# Side-chain replacements in an antibody Fv directed at ribosomal protein bS6

A β-sheet that mixes nonpolar and charged side chains poses a double problem: a binder has to cover the greasy patches without leaving the nearby charges buried and unpaired. The target here, small ribosomal subunit protein bS6 from Elusimicrobiaceae, presented such a surface, with methionine, leucine, valine and tyrosine lying among glutamate, arginine and lysine.

Target sequence: MRTYESVLIVKPQLSDGEVGEFVTKAKELITKNGGEVISEEKLGRRKFTHEVNHVRDGFYLYLKFKAEPKFVKVFEDALKLNEKVLRSMTMVAVEVKVKPAPVVAK

Starting Fv: VH: QVQLVESGGGVVQPGRSLRLSCAASGFTFSDYYMHWVRQTTGKGLEWVAIISYDGDDKYYADSVKGRLTISRDNSKNTLYLQMNSLRVEDTALYYCARALSRNPFFKFVLGIWGQGTMVTVSS VL: DIQMTQSPSTLSASVGDRVTITCRASQSVVSFVAWYQQKPGKAPNLLIYKASNLQSGVPSRFSGSGSGTEFTLTISSLQPDDFATYYCQQHLTTPTFGQGTRVEIK

A model of the two together, with the target as the first chain:
Amino acid sequence: MRTYESVLIVKPQLSDGEVGEFVTKAKELITKNGGEVISEEKLGRRKFTHEVNHVRDGFYLYLKFKAEPKFVKVFEDALKLNEKVLRSMTMVAVEVKVKPAPVVAK
Amino acid sequence: QVQLVESGGGVVQPGRSLRLSCAASGFTFSDYYMHWVRQTTGKGLEWVAIISYDGDDKYYADSVKGRLTISRDNSKNTLYLQMNSLRVEDTALYYCARALSRNPFFKFVLGIWGQGTMVTVSS
Amino acid sequence: DIQMTQSPSTLSASVGDRVTITCRASQSVVSFVAWYQQKPGKAPNLLIYKASNLQSGVPSRFSGSGSGTEFTLTISSLQPDDFATYYCQQHLTTPTFGQGTRVEIK
């Protein structure tokens, strides 16, 4: 089990209810595969400039979750097939190192 | 040794053009998002543009859209900035920067910077 | 666009002091903030990314914290080598930088 972070960008035309349903289904995919959702944040509509001559908006979402490493591909593949998803990016969370107590050599 | 070396800066009149180059070495150039960032004399960092691995995705700051064009030649390990219709406010030190890692999650983190090339636009 | 506002603009401190620089985002950037150090005549160097992750080779006296809209860079014990200007930058969307904080060592 490792901690992952995902930034998702979905169609800006989705209603608040449709965004909520999308997030619920994404969370269910995580838990169905033995994962645990740690946090979620709906960041709202922001610029998503994808093409040279056109400014495009997207609805930004953030998920933090624990899952098996093999799940990351399952998650990204499912999102790739979802027509509502414009972009998805998932990364292992960088953990703060806890330094071990010093060992005094004699 | 990872290195970025900018060139092509100079003094030009308003309305003229310049092309900046950035020679990359010490890493697999085609694996990284690349950026241009500029700094005005005395202070102030302003991001200018980003380009994806194969050059298909390009994004620009609003201040430069339509006048500056980012491009790359992966066979030459070189990043370019074509600067057209230059204005006095484009006067700055221009840096080439590499994204932190190959992972696009960190494409907006500027991990490696060149030394910069100076562009002065004055009449 | 997400505006980043730093404070203070300039600070003076003695060697050994704890120094704190603050950065505020106009909208939530979750934890997607980087910090850079720039010495006169040199390019910026990355210190911290994702609010608290120390870049390789950066001394452990540097640390970062924060989430949402407020972030800090802390130097636990200021050294002569730390005379520089420090910039915050959000990296959730296309980069925007704070205006910088100049640290002067007495």

All structures and effects described came from computational prediction and may not reflect real binding. Each mutant was compared with the parent, meaning the best design up to that point. Binder residues are labeled VH or VL and numbered sequentially along each chain, not by an antibody scheme; unlabeled residues belong to the target.

## VH Y59->K and VL L92->I

In the parent, VH Y59 of CDR-H2 hydrogen-bonded to the backbone of T49 and lay against T49 and H50, while VL L92 of CDR-L3 rested on L43. The double mutant was a far poorer predicted binder. No reliable complex emerged, and the loss could have come from removing the aromatic ring, reshaping the leucine, or both.

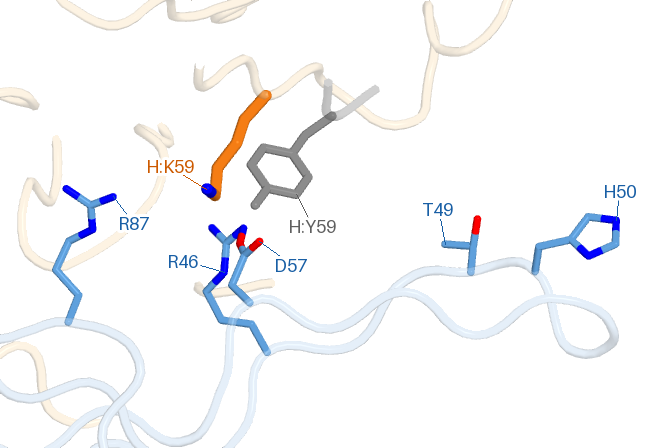
VH Y59->K near target R46, T49, H50, D57 and R87, with the old side chain gray, the new one orange and target residues blue. The close-ups each come from a single predicted structure, whose polar contacts are dashed; only those that persist from model to model count as bonds in the text.

## VH F105->M

VH F105, in CDR-H3, packed against E5, M89 and M91. Its replacement by methionine was predicted to be severely damaging and left the binding mode uncertain. Since methionine is also hydrophobic, the flat, rigid shape of the ring probably mattered as well as its nonpolar character.

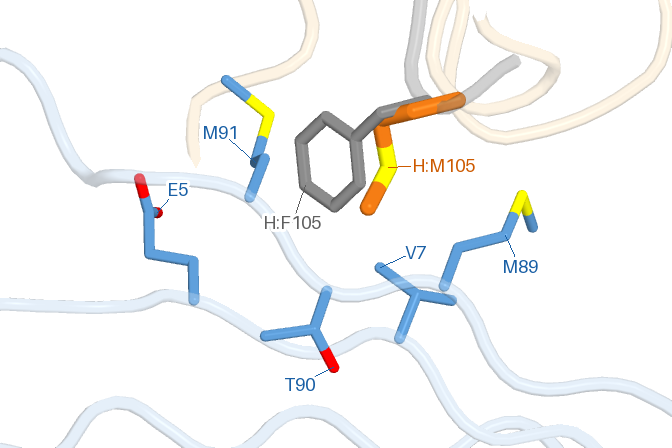
VH F105->M with target E5, V7, M89, T90 and M91.

## VH F106->I and VL V30->A

The ring of VH F106 met M91, and VL V30 of CDR-L1 sat against L43 and Y62. Changing both was computed to be highly unfavorable, with no dependable placement of the Fv. Each replacement removed nonpolar surface, but their effects could not be separated.

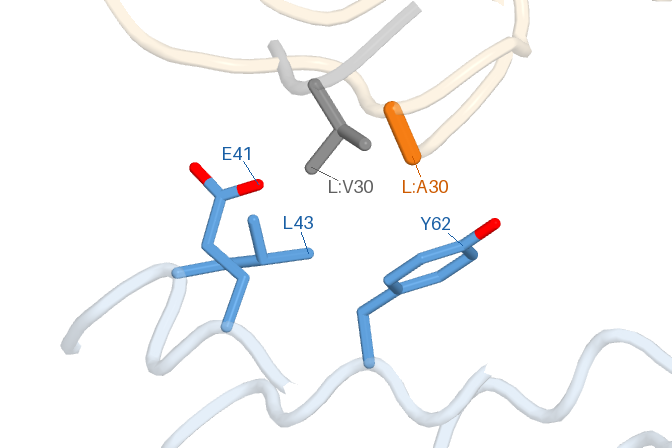
VL V30->A with target E41, L43 and Y62.

## VL S28->Y

VL S28 of CDR-L1 formed a hydrogen bond to E41 and, through backbone, another to R46. The tyrosine mutant was predicted to bind much worse and had no well-defined pose. Tyrosine retains a hydroxyl but holds it far from the main chain, so it probably could not reproduce the close approach to E41.

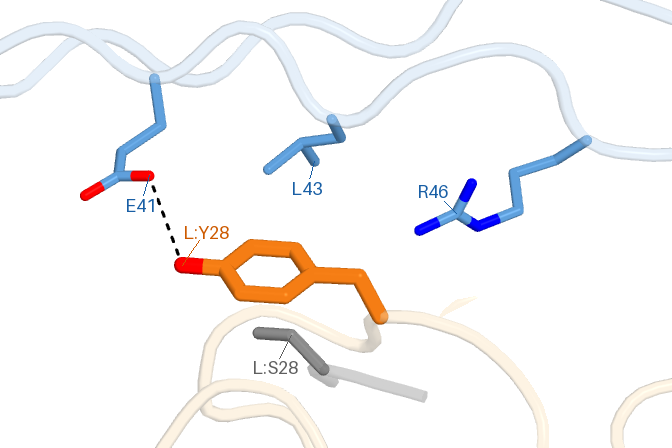
VL S28->Y with target E41, L43 and R46.

## VH D57->A and VL V30->N

VH D57 of CDR-H2 only grazed H50 and R87, whereas VL V30 was seated on L43 and Y62. A much poorer predicted binder resulted, and its contacts could not be assigned. An amide may have suited the nonpolar patch badly, although losing an acid near R87 could also have contributed.

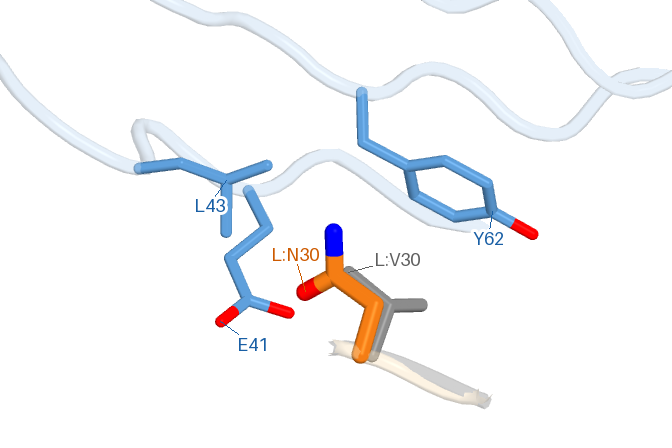
VL V30->N, laid onto the parent's pose, with target E41, L43 and Y62.

## VH Y59->F and VH F105->Q

This mutant took the hydroxyl from VH Y59, the hydrogen-bonding partner of T49, and put an amide in place of the VH F105 ring over E5, M89 and M91. The combination was computed to be strongly unfavorable and gave no credible complex. Losing VH F105 alone had already been very costly, so little could be learned about the hydroxyl.

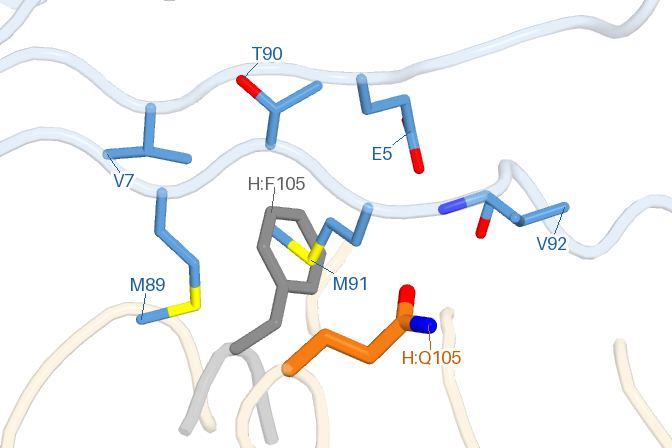
VH F105->Q with target E5, V7, M89, T90, M91 and V92.

## VH N103->H

VH N103, in CDR-H3, lay against M91. Histidine was predicted to be tolerated, with no clear gain or loss, and the parent was retained. The imidazole also rested on M91, suggesting that this position had room for a somewhat larger polar group.

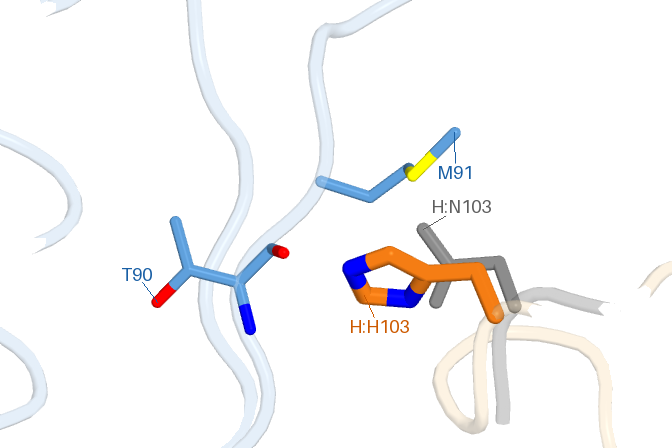
VH N103->H with target T90 and M91.

## VL V30->T

Threonine exchanged one methyl group of VL V30, which contacted L43 and Y62, for a hydroxyl. This was predicted to be very damaging, and the pose became unreliable. Because the two side chains are nearly the same shape, the likely cost was burying a polar group against a nonpolar patch.

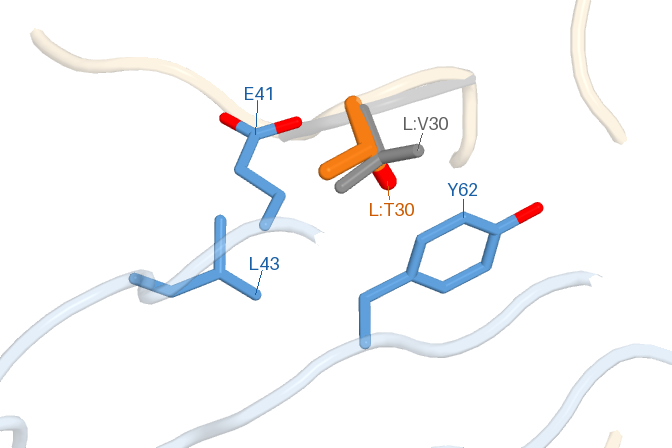
VL V30->T, superposed on the parent's pose, with target E41, L43 and Y62.

## VH F105->R and VL N53->I

VH F105 covered E5, M89 and M91, while VL N53 of CDR-L2 made only glancing contact with V94. The mutant was predicted to bind far worse and could not be placed with confidence. Earlier results cast suspicion on the loss of the phenylalanine, but this pair did not isolate either replacement.

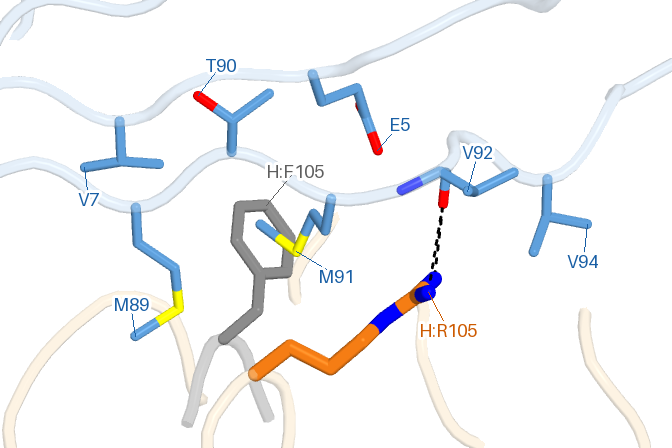
VH F105->R with target E5, V7, M89, M91 and V94.

## VH F106->L and VL L92->I

Both replacements were hydrophobic, one for the VH F106 ring on M91 and the other for VL L92 on L43. Together they made a far poorer predicted binder, without a settled binding mode. Preserving nonpolar character was apparently insufficient at one or both positions.

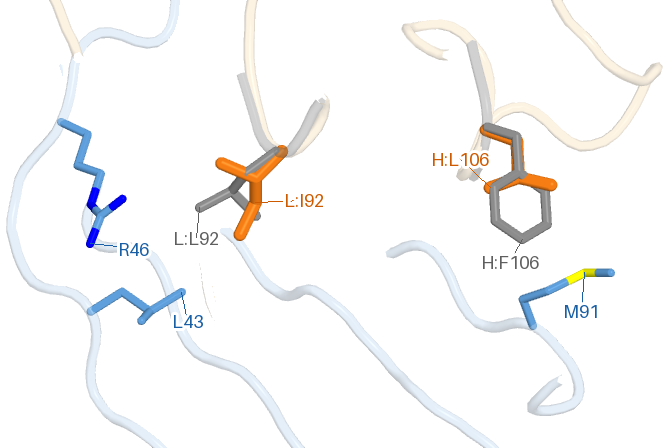
VL L92->I and VH F106->L, laid onto the parent's pose, with target L43, R46 and M91.

## VH F105->I and VL S28->N

These replacements altered the VH F105 contact with E5, M89 and M91 and the VL S28 site bonded to E41 and R46. The result was computed to be very unfavorable, and no trustworthy interface was obtained. Both positions had been sensitive individually, so either the branched isoleucine or the longer amide might have been responsible.

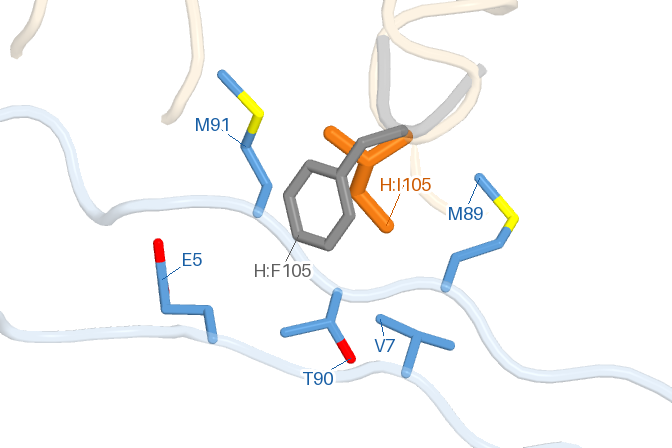
VH F105->I, superposed on the parent's pose, with target E5, V7, M89, T90 and M91.

## VH K107->Y and VL V30->W

VH K107 of CDR-H3 held a positive charge close to the like-charged R87, and VL V30 occupied the patch at L43 and Y62. The two aromatic replacements were predicted to be heavily damaging and yielded no convincing pose. Tryptophan may have been too large for the valine's site, which would have masked any benefit from relieving the repulsion.

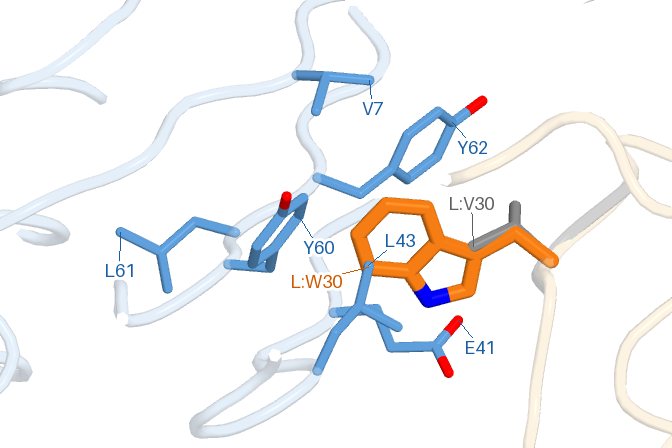
VL V30->W, laid onto the parent's pose, with target V7, E41, L43, Y60, L61 and Y62.

## VL V29->I and VL N53->I

VL V29 of CDR-L1 had no persistent contact with the target, and VL N53 merely brushed V94. This mutant was a better predicted binder and became the parent, carrying both replacements forward.

VL I53 now packed against V94, while VL I29 still made no steady contact and VH Y59 lost its packing on H50. The new pairing of aliphatic side chains was a plausible source of the gain, although VL I29 could have helped by adjusting its loop.

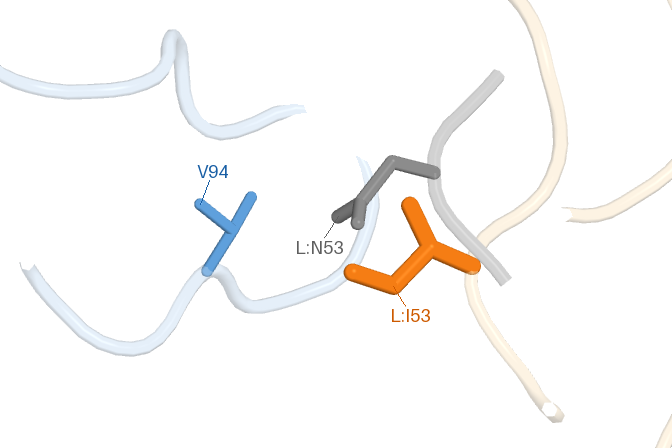
VL N53->I with target V94.

## VH D57->E and VH L110->M

In the new parent, VH D57 formed a salt bridge with R87, and VH L110 of CDR-H3 had no lasting target contact. The pair of replacements was predicted to be advantageous, and both passed into the next parent.

VH E57 kept the salt bridge, and VH M110 did not engage the target. Elsewhere, VL L92 gained packing on Y60 and VH K58 lost contact with V52. The longer acid may have reached R87 more comfortably, or the methionine may have shifted CDR-H3; the contacts did not distinguish these explanations.

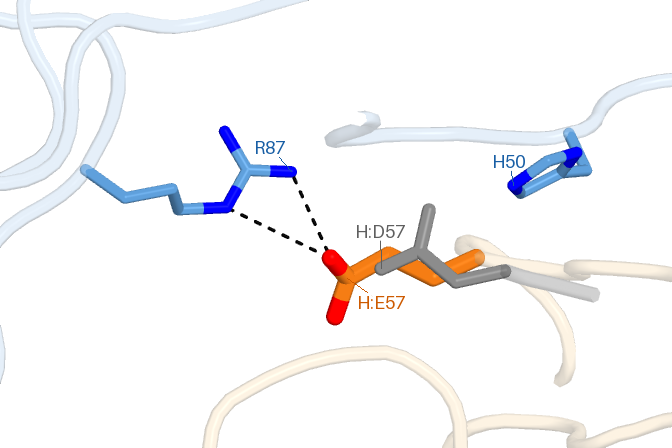
VH D57->E with target H50 and R87.

## VH N103->V and VL T93->L

VH N103 rested on M91, and VL T93 of CDR-L3 on Y60. With aliphatic side chains at both positions, the Fv was predicted to bind worse, so the parent stood.

Each new residue kept its predecessor's partner, and VL T94 gained contact with F48. However, VH Y59 no longer packed on T49, and K47 lost its salt bridges to the framework residues VH D62 and VL D1. A shift in the interface may have cost more than the added nonpolar surface returned.

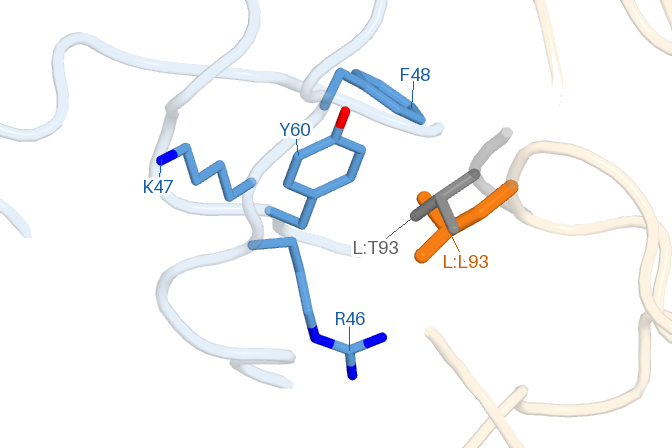
VL T93->L with target R46, K47, F48 and Y60.

## VH F105->R

Arginine was introduced alone in place of the VH F105 ring, which lay on E5, M89 and M91. The replacement was computed to be highly unfavorable, leaving no reliable pose. Any attraction to E5 apparently failed to offset the loss of ring packing on the methionines, consistent with every other replacement at this position.

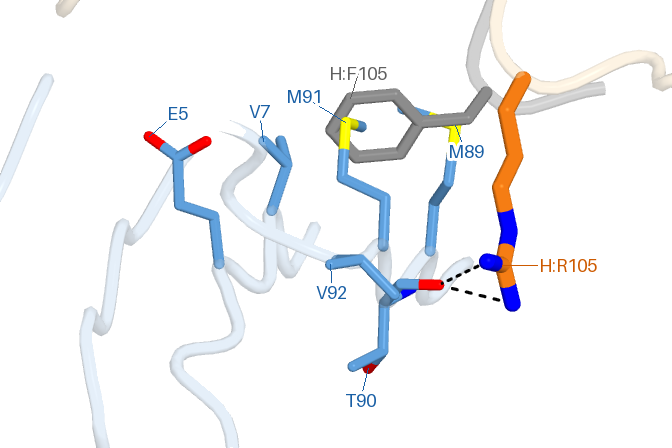
VH F105->R with target E5, V7, M89, T90, M91 and V92.

## VH N103->H

VH N103 still contacted M91 in the parent, which now carried four replacements. On this background the histidine mutant was predicted to bind better, and it was kept.

VH H103 packed on M91 as the asparagine had. Its ring may have offered the methionine a broader surface, but the contacts did not explain why a previously neutral replacement now helped.

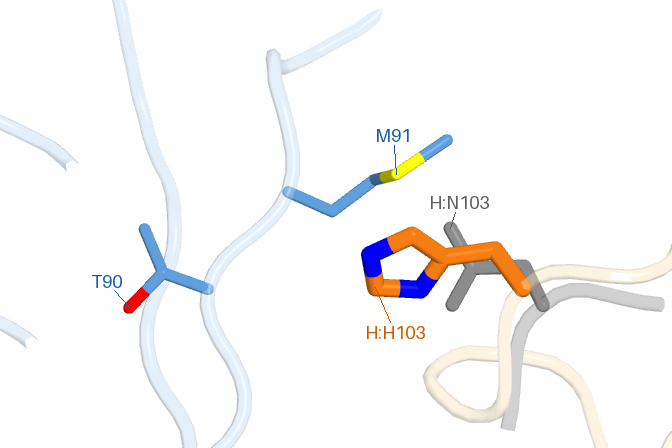
VH N103->H with target T90 and M91.

## The resulting design and the needs of the site

The best design combined VH D57->E, VH N103->H, VH L110->M, VL V29->I and VL N53->I. It was a far better predicted binder than the starting Fv, and its interface was modeled with confidence.

Final Fv: VH: QVQLVESGGGVVQPGRSLRLSCAASGFTFSDYYMHWVRQTTGKGLEWVAIISYDGDEKYYADSVKGRLTISRDNSKNTLYLQMNSLRVEDTALYYCARALSRHPFFKFVMGIWGQGTMVTVSS VL: DIQMTQSPSTLSASVGDRVTITCRASQSIVSFVAWYQQKPGKAPNLLIYKASILQSGVPSRFSGSGSGTEFTLTISSLQPDDFATYYCQQHLTTPTFGQGTRVEIK

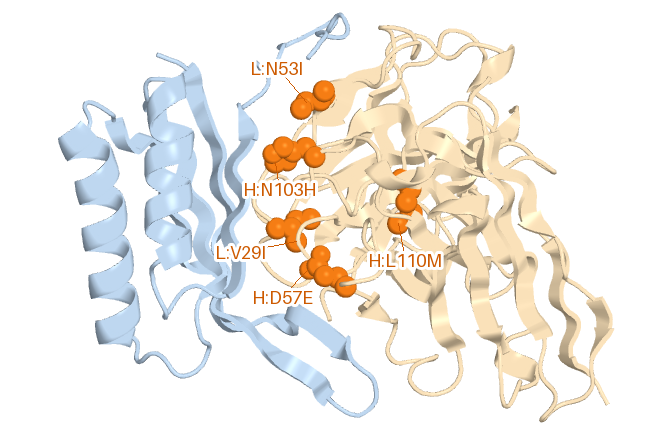
The final complex, with the target pale blue, the binder pale orange and side chains that differ from the start as orange spheres.

The predictions favored phenylalanine at VH 105, spanning E5, V7, M89 and M91, a small nonpolar valine at VL 30 against L43 and Y62, and a compact serine at VL 28 beside E41 and R46. Single replacements showed each to be sensitive. VH Y59 on T49, VH F106 on M91 and VL L92 on V7, L43 and Y60 also appeared worth keeping, though they were changed only in pairs. VL F32, on V7 and Y62, was never varied.

Around this core, the favored design placed histidine at VH 103 against M91 and isoleucine at VL 53 against V94. It also matched charges, pairing VH E57 with R87, VH D62 and VL D1 with K47, and VL K50 with E5. Whether removing VH K107 from the vicinity of R87 would help remained unresolved.

The predictions argued against nonaromatic residues at VH 105, polarity at VL 30, bulk at VL 28, and probably bulk at VL 30. They also cautioned against adding hydrophobic surface at the expense of the salt bridges to K47.